User: The target is an HTH lysR-type domain-containing protein from Bacillota, and the binder is an antibody Fv. How does the starting design sit on it?

Target: MYNEQLDTFISIAESGSFSKTTEQMFISRNAVMQQINLLEKNTDLTLFIRTTHGVKLTAAGKIFLQQTKK

Starting design: VH: EVQLVESGGDLVKPGGSLKLSCAASGFTFSDYFMSWVRQTPDKRLEWVATITFSGSITYYPDTVKGRFTISRDNAKNTLYLQMSSLKSEDTAMYYCTRLGSDEKSNVFYLDYWGQGTSVTVSS VL: NIMMTQSPSSLAVSAGEKVTMNCKSSQSVFHKYVGGDSLAWYQQKPGQSPKLLIYWVSTRASGVPDRFTGSGSGTDFTLTISSVQTEDLAVYYCHQITNELPQTFGGGTKLEIK

Here is the predicted structure of the unmutated complex.
């Protein structure tokens, strides 16, 4: 569901962590990853950069976040 | 081999307190949400508490909220249930359970259960 | 709260017979963040802890024989054992775990083998 994928996106953007979102939303790690993968596929955007220390928004991700919060 | 071993069950009087433990082995404990599920004498199963893998968030049904506290020590691979203000309806076998998921379904399910520890609340 | 109702409460059959047992939920067990019905079945043999049998309505857990089949959608779910064996003597529980708490179990169906 597109709205559910946006909920997950916002949670990751605000927490900086897939793991924290998993805990906050009471869903599996794989469910979080799948929702973001589907969102990125459906929008044809790369929204996050994975690092060894967490997750950061791409430039497209920052713009997307601003638009989603409207 | 995944193992969950509960301990600490006892006979207690109403109003009493008891702390249950569950020793986990055979998996990376800190990667999993954990739950307590109890089975009452009439064989009904009731969810009692869930804790996230870091321990930062806990969940309870209204029947035990405010009386029971789930916690975990990831360094010791141990899950706990602190019970207080015990009532006769808390009499049950208490099971430690692990929340699993997989790539296909992504839903949670209780993939491993311990043998249980028995709690009897009787005057 | 989502109430889970199982039927029948008990039954007895001969080995080799087909068994069907039902689980009905008082409301949808659809998990909106996963996109499917969050329904599992557990088997509890005498003197043992419950054991995961089927999850996500129809997916068999590792090591579960093909004779066990889960099906259903919405609020109506079924566990079928195509050819019951003596080791299938157990109580079978359905269980829902959505993002709405509390998670709940059905009352169980006791299967006996003649």
């Amino acid at each position: 569901m597109y709205n559910e994928q946006l909920d997950t996106f916002i949670s990751i953007a605000e927490s900086g962590s897939f793991s924290k979102t998993t805990e906050q939303m009471f869903i599996s790690r794989n469910a979080v990853m799948q929702q973001i993968n589907l969102l990125e596929k459906n929008t044809d955007l790369t929204l996050f950069i994975r690092t060894t220390h967490g997750v950061k928004l791409t430039a497209a991700g920052k713009i997307f976040l601003q638009q989603t919060k409207k | 081999e995944v193992q969950l071993v509960e301990s600490g069950g006892d006979l207690v009087k109403p109003g009493g307190s008891l702390k249950l433990s569950c020793a986990a082995s055979g998996f990376t404990f800190s990667d999993y949400f954990m739950s307590w599920v109890r089975q009452t004498p009439d064989k009904r199963l009731e969810w009692v508490a869930t804790i996230t893998f870091s321990g930062s968030i806990t969940y309870y049904p209204d029947t035990v909220k405010g009386r029971f506290t789930i916690s975990r020590d990831n360094a010791k691979n141990t899950l706990y249930l602190q019970m207080s203000s015990l009532k006769s309806e808390d009499t049950a076998m208490y099971y430690c359970t692990r929340l699993g998921s997989d790539e296909k379904s992504n839903v949670f399910y209780l993939d491993y259960w311990g043998q249980g520890t028995s709690v009897t609340v009787s005057s | 709260n989502i109430m889970m109702t199982q039927s029948p409460s008990s039954l007895a059959v001969s080995a080799g017979e087909k068994v069907t047992m039902n689980c009905k939920s008082s409301q949808s067990v659809f998990h909106k963040y996963v996109g499917g019905d969050s329904l599992a079945w557990y088997q509890q043999k005498p003197g043992q802890s419950p054991k995961l049998l089927i999850y996500w309505v129809s997916t068999r857990a590792s090591g579960v024989p093909d004779r066990f089949t889960g099906s259903g959608s919405g609020t109506d779910f079924t566990l079928t054992i195509s050819s019951v064996q003596t080791e299938d003597l157990a109580v079978y529980y359905c269980h829902q775990i959505t993002n709405e708490l509390p998670q709940t179990f059905g009352g169980g169906t006791k299967l006996e083998i003649k």

Model: Every structure and binding effect here is predicted from modelled interfaces, with nothing measured. Residues are numbered sequentially along each chain, not by an antibody scheme.

The Fv covers the target loop F26, I27 and S28 and its flanking helices. Heavy-chain F33, T50, Y59, L99 and F108 join light-chain I97 around target F26. Heavy-chain T52, S54 and S56 hydrogen-bond to target E23, while heavy-chain F53 lies across target S19, T22, E23 and R29. CDR-H3 reaches the helix around target N30, and light-chain Y33 rests against target E4, M25, I27 and Q35 and hydrogen-bonds to D7.

User: Call the best design so far the reference. If it acquires heavy-chain N106->P, which way does binding move?

Model: Upward, the predictions say, so this becomes the reference. In CDR-H3, asparagine touches target N30 and A31, hydrogen-bonds to Q34 and bonds through its backbone to S28. Proline keeps all but the Q34 bond. Heavy-chain S101 also gains a hydrogen bond to target N30, and light-chain L101 meets target F26. Proline's ring may hold the loop in a suitable shape.

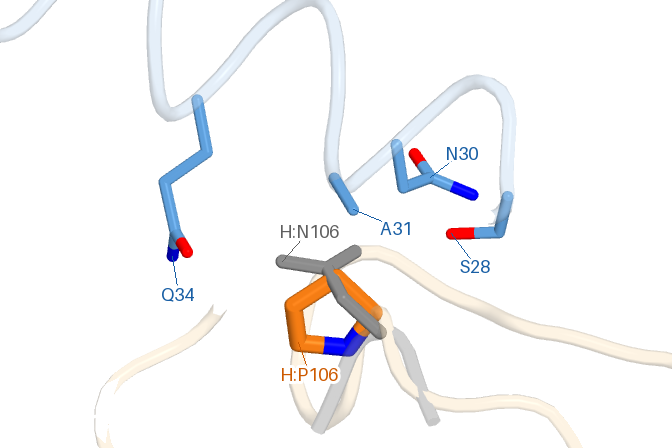
Heavy-chain N106->P, with the old side chain gray, the new one orange, and target S28, N30, A31 and Q34 blue. Throughout, dashed lines are the polar contacts of just the one model drawn; the text counts only contacts that most of the models share.

User: Does heavy-chain T50->M + F53->E improve recognition of the target?

Model: No, predicted recognition worsens, and the reference stays. Methionine touches target F26 as threonine does. Glutamate trades the ring's packing for a salt bridge with target R29 and a hydrogen bond to T22, but brings negative charge close to E23. Repulsion and lost packing may outweigh the new bonds, though this trial cannot separate the two CDR-H2 swaps.

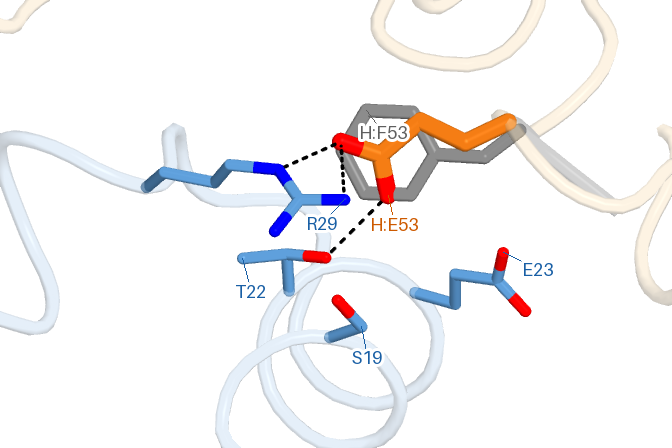
Heavy-chain F53->E beside target S19, T22, E23 and R29.

User: Could heavy-chain F33->S + F108->W boost binding?

Model: No, modelled binding drops sharply, and neither swap is kept. In CDR-H1, F33 lies against target T22, E23 and F26, whereas the small serine makes no lasting contact. Heavy-chain F53 also loses its hold on target T22 and R29. Tryptophan preserves the packing along target F26 to S28 and adds a hydrogen bond to the F26 backbone. The missing ring at 33 is the likelier cause, but it is not tested alone.

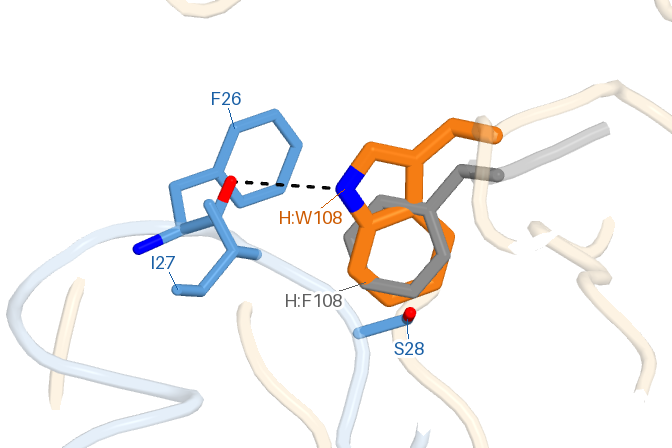
Heavy-chain F108->W beside target F26, I27 and S28.

User: Does heavy-chain T52->P + E103->W retain, exceed or fall short of the reference's binding?

Model: It is predicted to exceed it, and both swaps carry forward. Glutamate at 103 only grazes target N30, while tryptophan spreads over N30, M33 and Q34 and bonds through its backbone to Q34. Proline still touches target E23, although the hydrogen bonds from heavy-chain T52 and S56 to that residue disappear. Broader coverage of the helix could explain the gain, but the credit belongs to the pair.

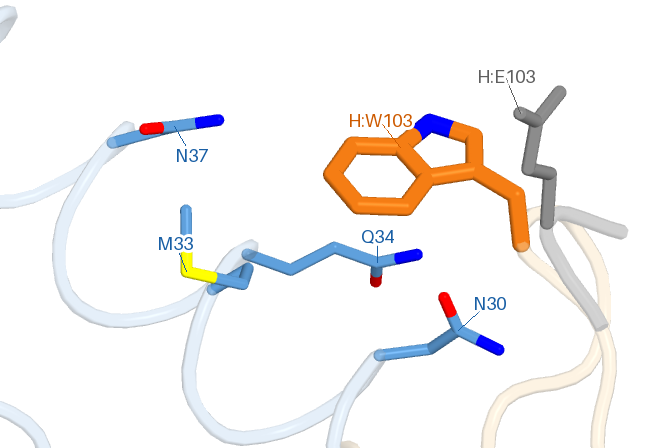
Heavy-chain E103->W beside target N30, M33, Q34 and N37.

User: Is light-chain Y33->K harmful or helpful?

Model: Harmful, by prediction, so tyrosine stays in CDR-L1. Lysine forms a salt bridge with target E4 and keeps contact with M25 and I27, but gives up the hydrogen bond to D7 and the packing against D7 and Q35. This partly acidic, partly greasy patch seems to suit a hydroxyl-bearing ring better than a flexible positive charge.

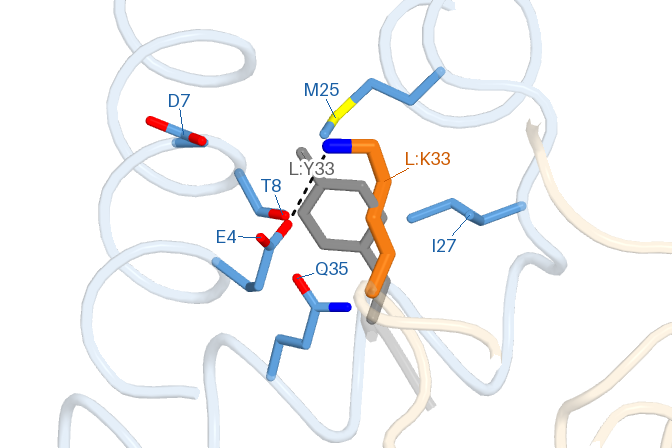
Light-chain Y33->K beside target E4, D7, M25, I27 and Q35.

User: Suppose the reference acquires heavy-chain F33->L + light-chain Y33->S. Where does binding go?

Model: Steeply downward in the predictions, leaving the reference unchanged. Leucine reaches target F26 but loses T22 and E23. Serine keeps only the contact with target I27 and the backbone-mediated bond to Q35. Both swaps replace a ring with something smaller, probably thinning the interface in two places, though their shares are unknown.

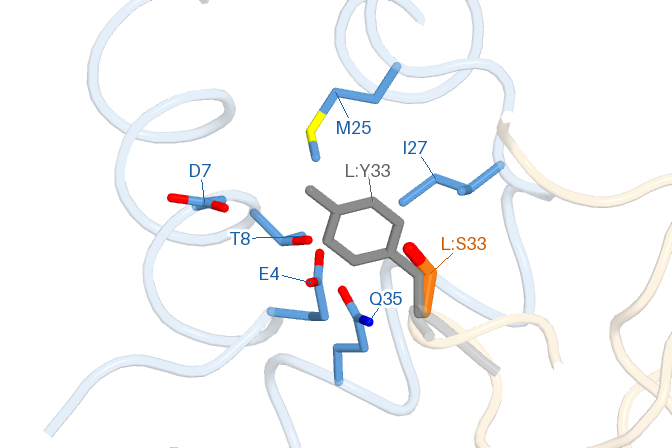
Light-chain Y33->S beside target E4, D7, M25, I27 and Q35.

User: Does light-chain V34->T confer better recognition?

Model: No, computed recognition worsens, and valine stays. This CDR-L1 residue just brushes target A31, and threonine comes only faintly into contact with A31, Q34 and Q35. Heavy-chain W103 loses its bond to target Q34, while heavy-chain D102 gains one to target N30. These contacts do not clearly explain the decline.

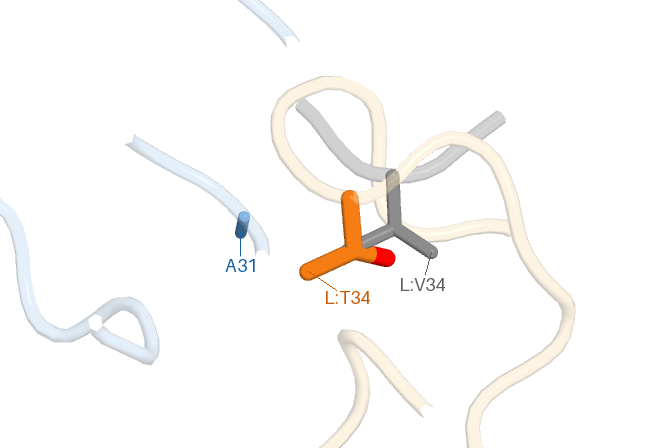
Light-chain V34->T beside target A31.

User: Could heavy-chain F108->Y strengthen binding?

Model: No, it is expected to reduce binding, so it is dropped. Both rings sit against target I27 and S28, and tyrosine adds a hydrogen bond to the I27 backbone. No lost contact accounts for the result. Stripping water from the hydroxyl may cost more than that bond returns.

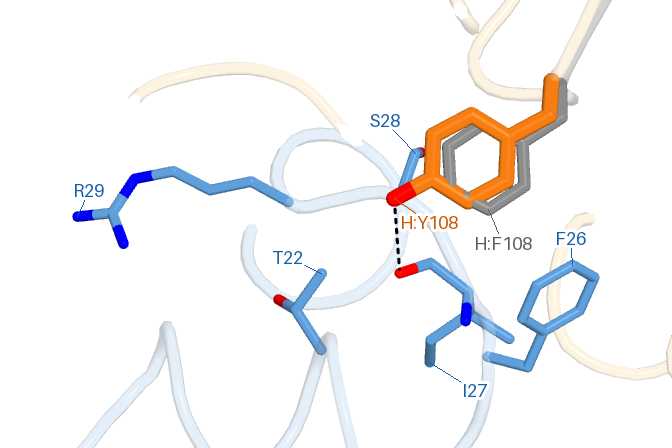
Heavy-chain F108->Y beside target T22, F26, I27, S28 and R29.

User: Does heavy-chain S101->D match, exceed or fall short of the reference?

Model: It exceeds it in predicted binding and becomes the reference. Serine hydrogen-bonds to target N30, whereas aspartate has no stable target contact. Its neighbor, heavy-chain D102, now settles against target S28 and R29 and hydrogen-bonds to the R29 backbone, while heavy-chain W103 loses packing against target N30 and M33. The benefit appears indirect, perhaps through a rearranged CDR-H3.

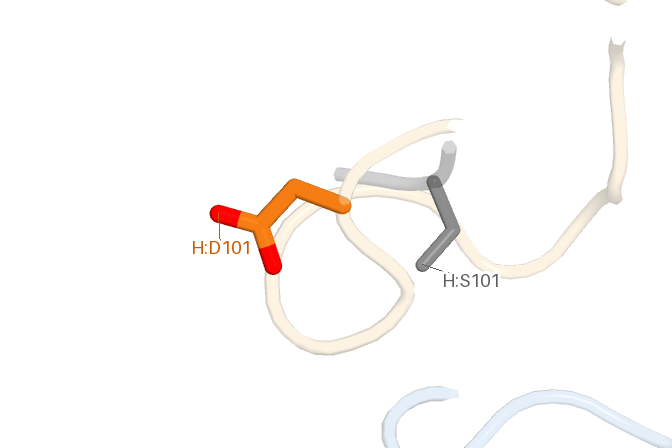
Heavy-chain S101->D, with the old binder laid onto the new pose and no target residue near enough to draw.

User: Would heavy-chain P106->L help or harm?

Model: It harms modelled binding, so proline remains. Leucine keeps the links to target S28 and N30 and adds contact with A31 and Q34. However, heavy-chain D102 leaves target S28 and R29, and several CDR-H3 backbone groups bond to target N30 instead. The loop shape that proline supports may matter more than extra contact.

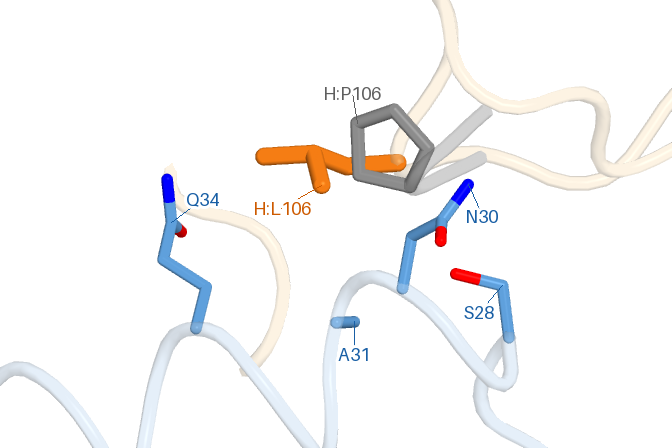
Heavy-chain P106->L beside target S28, N30, A31 and Q34.

User: If the reference takes on heavy-chain F53->D, which direction does binding move?

Model: Downward, as computed, and phenylalanine stays. Aspartate forms a salt bridge with target R29 but abandons the ring's packing across S19, T22, E23 and R29, and sits near the like-charged E23. This echoes the glutamate trial with no second swap involved, suggesting that an acid fits poorly here despite the nearby arginine.

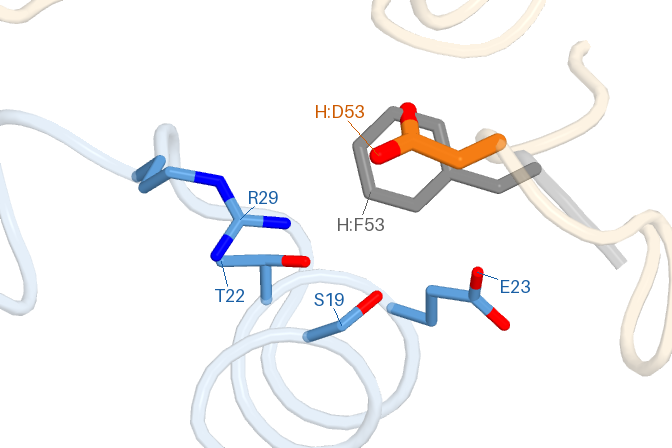
Heavy-chain F53->D beside target S19, T22, E23 and R29.

User: Is the target recognized better with heavy-chain F53->L + Y59->L?

Model: No, predicted recognition is far worse, and both swaps are discarded. Leucine at 53 holds only target E23. Leucine at 59 still touches target F26 but cannot make tyrosine's hydrogen bonds to the backbone of E23 and Q24. Heavy-chain D102 also loses target S28 and R29. For this pair of positions, hydrophobicity alone seems insufficient.

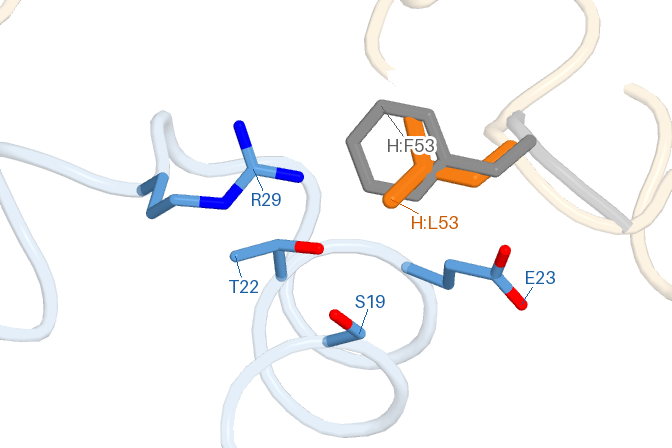
Heavy-chain F53->L beside target S19, T22, E23 and R29.

User: Might heavy-chain P106->N + Y109->F boost binding?

Model: No, a large loss is predicted, so the reference stands. Asparagine regains target A31 and the hydrogen bond to Q34, yet heavy-chain D102 again comes off target S28 and R29. Neither residue at 109 makes sustained target contact. The result fits proline's earlier advantage over asparagine, though an indirect effect from 109 remains possible.

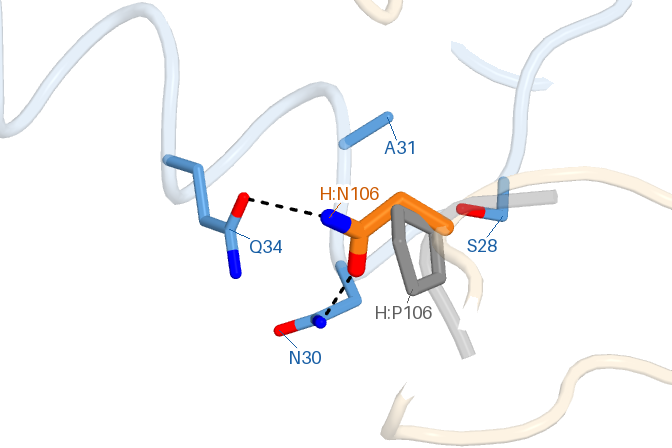
Heavy-chain P106->N beside target S28, N30, A31 and Q34.

User: Does heavy-chain D31->V retain the reference's binding, exceed it or fall short?

Model: It falls short in the predictions and is not kept. This CDR-H1 aspartate bonds through its backbone to target R29, while valine holds no contact, and heavy-chain D102 loses target S28 and R29 too. Since valine has the same backbone groups, the acidic side chain may help position the loop or the arginine.

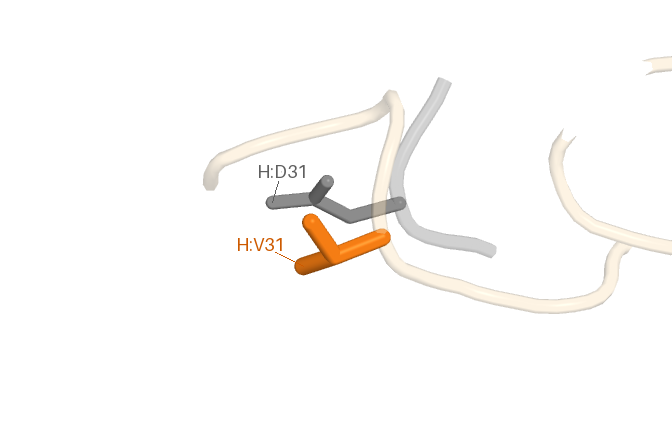
Heavy-chain D31->V, with no target residue near enough to draw.

User: Is heavy-chain P106->H helpful or harmful?

Model: Very harmful, according to the predictions, so proline stays. Histidine keeps target S28 and N30 and adds A31 and Q34, much as leucine does. But heavy-chain D31 and D102 both lose hydrogen bonds to target R29. A bulkier residue with a freer backbone probably unsettles the surrounding arrangement.

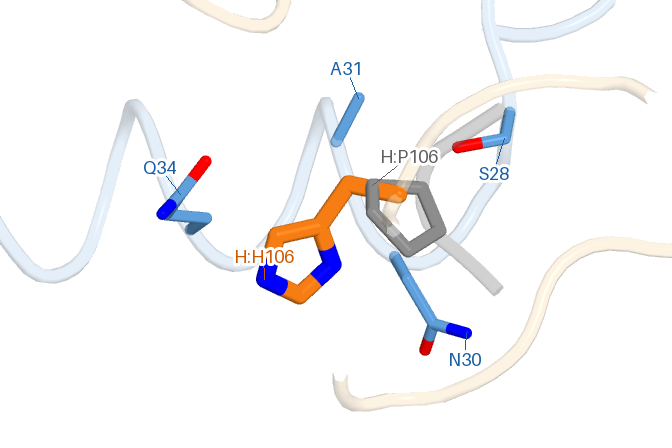
Heavy-chain P106->H beside target S28, N30, A31 and Q34.

User: Which design comes out best overall?

Model: The one carrying heavy-chain T52->P + S101->D + E103->W + N106->P, with the light chain unchanged. Its predicted binding is far better than the starting design's, and its interface is modelled with confidence. In that complex, heavy-chain D102 forms a salt bridge with target R29, and heavy-chain W103 leans against the same arginine.

Final design: VH: EVQLVESGGDLVKPGGSLKLSCAASGFTFSDYFMSWVRQTPDKRLEWVATIPFSGSITYYPDTVKGRFTISRDNAKNTLYLQMSSLKSEDTAMYYCTRLGDDWKSPVFYLDYWGQGTSVTVSS VL: NIMMTQSPSSLAVSAGEKVTMNCKSSQSVFHKYVGGDSLAWYQQKPGQSPKLLIYWVSTRASGVPDRFTGSGSGTDFTLTISSVQTEDLAVYYCHQITNELPQTFGGGTKLEIK

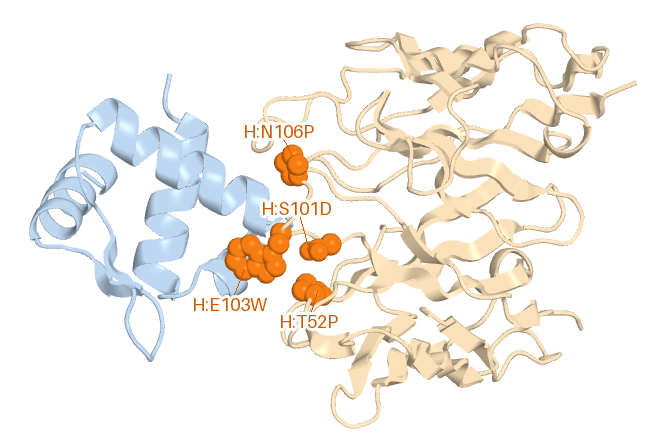
The whole final complex, with the target pale blue, the binder pale orange and the side chains that differ from the start as orange spheres.

User: What does this target want from a binder?

Model: The predictions favor aromatic coverage of the target's F26 loop and the neighboring helices. That means phenylalanine at heavy-chain 53 and 108, and tyrosine at light-chain 33, where it both packs and hydrogen-bonds to target D7. Heavy-chain F33 and Y59 also look worth keeping, and heavy-chain P52 with W103 is favored, although that evidence comes only from paired swaps.

Near target S28 to N30, they favor proline at heavy-chain 106 and aspartate at heavy-chain 31 and 101, a combination that appears to seat heavy-chain D102 against target R29.

They disfavor an acid at heavy-chain 53 beside target E23, smaller replacements for the interface rings, and added hydroxyls at heavy-chain 108 or light-chain 34. In these trials, a new salt bridge or hydrogen bond does not rescue predicted binding when an interface ring or the CDR-H3 proline is lost.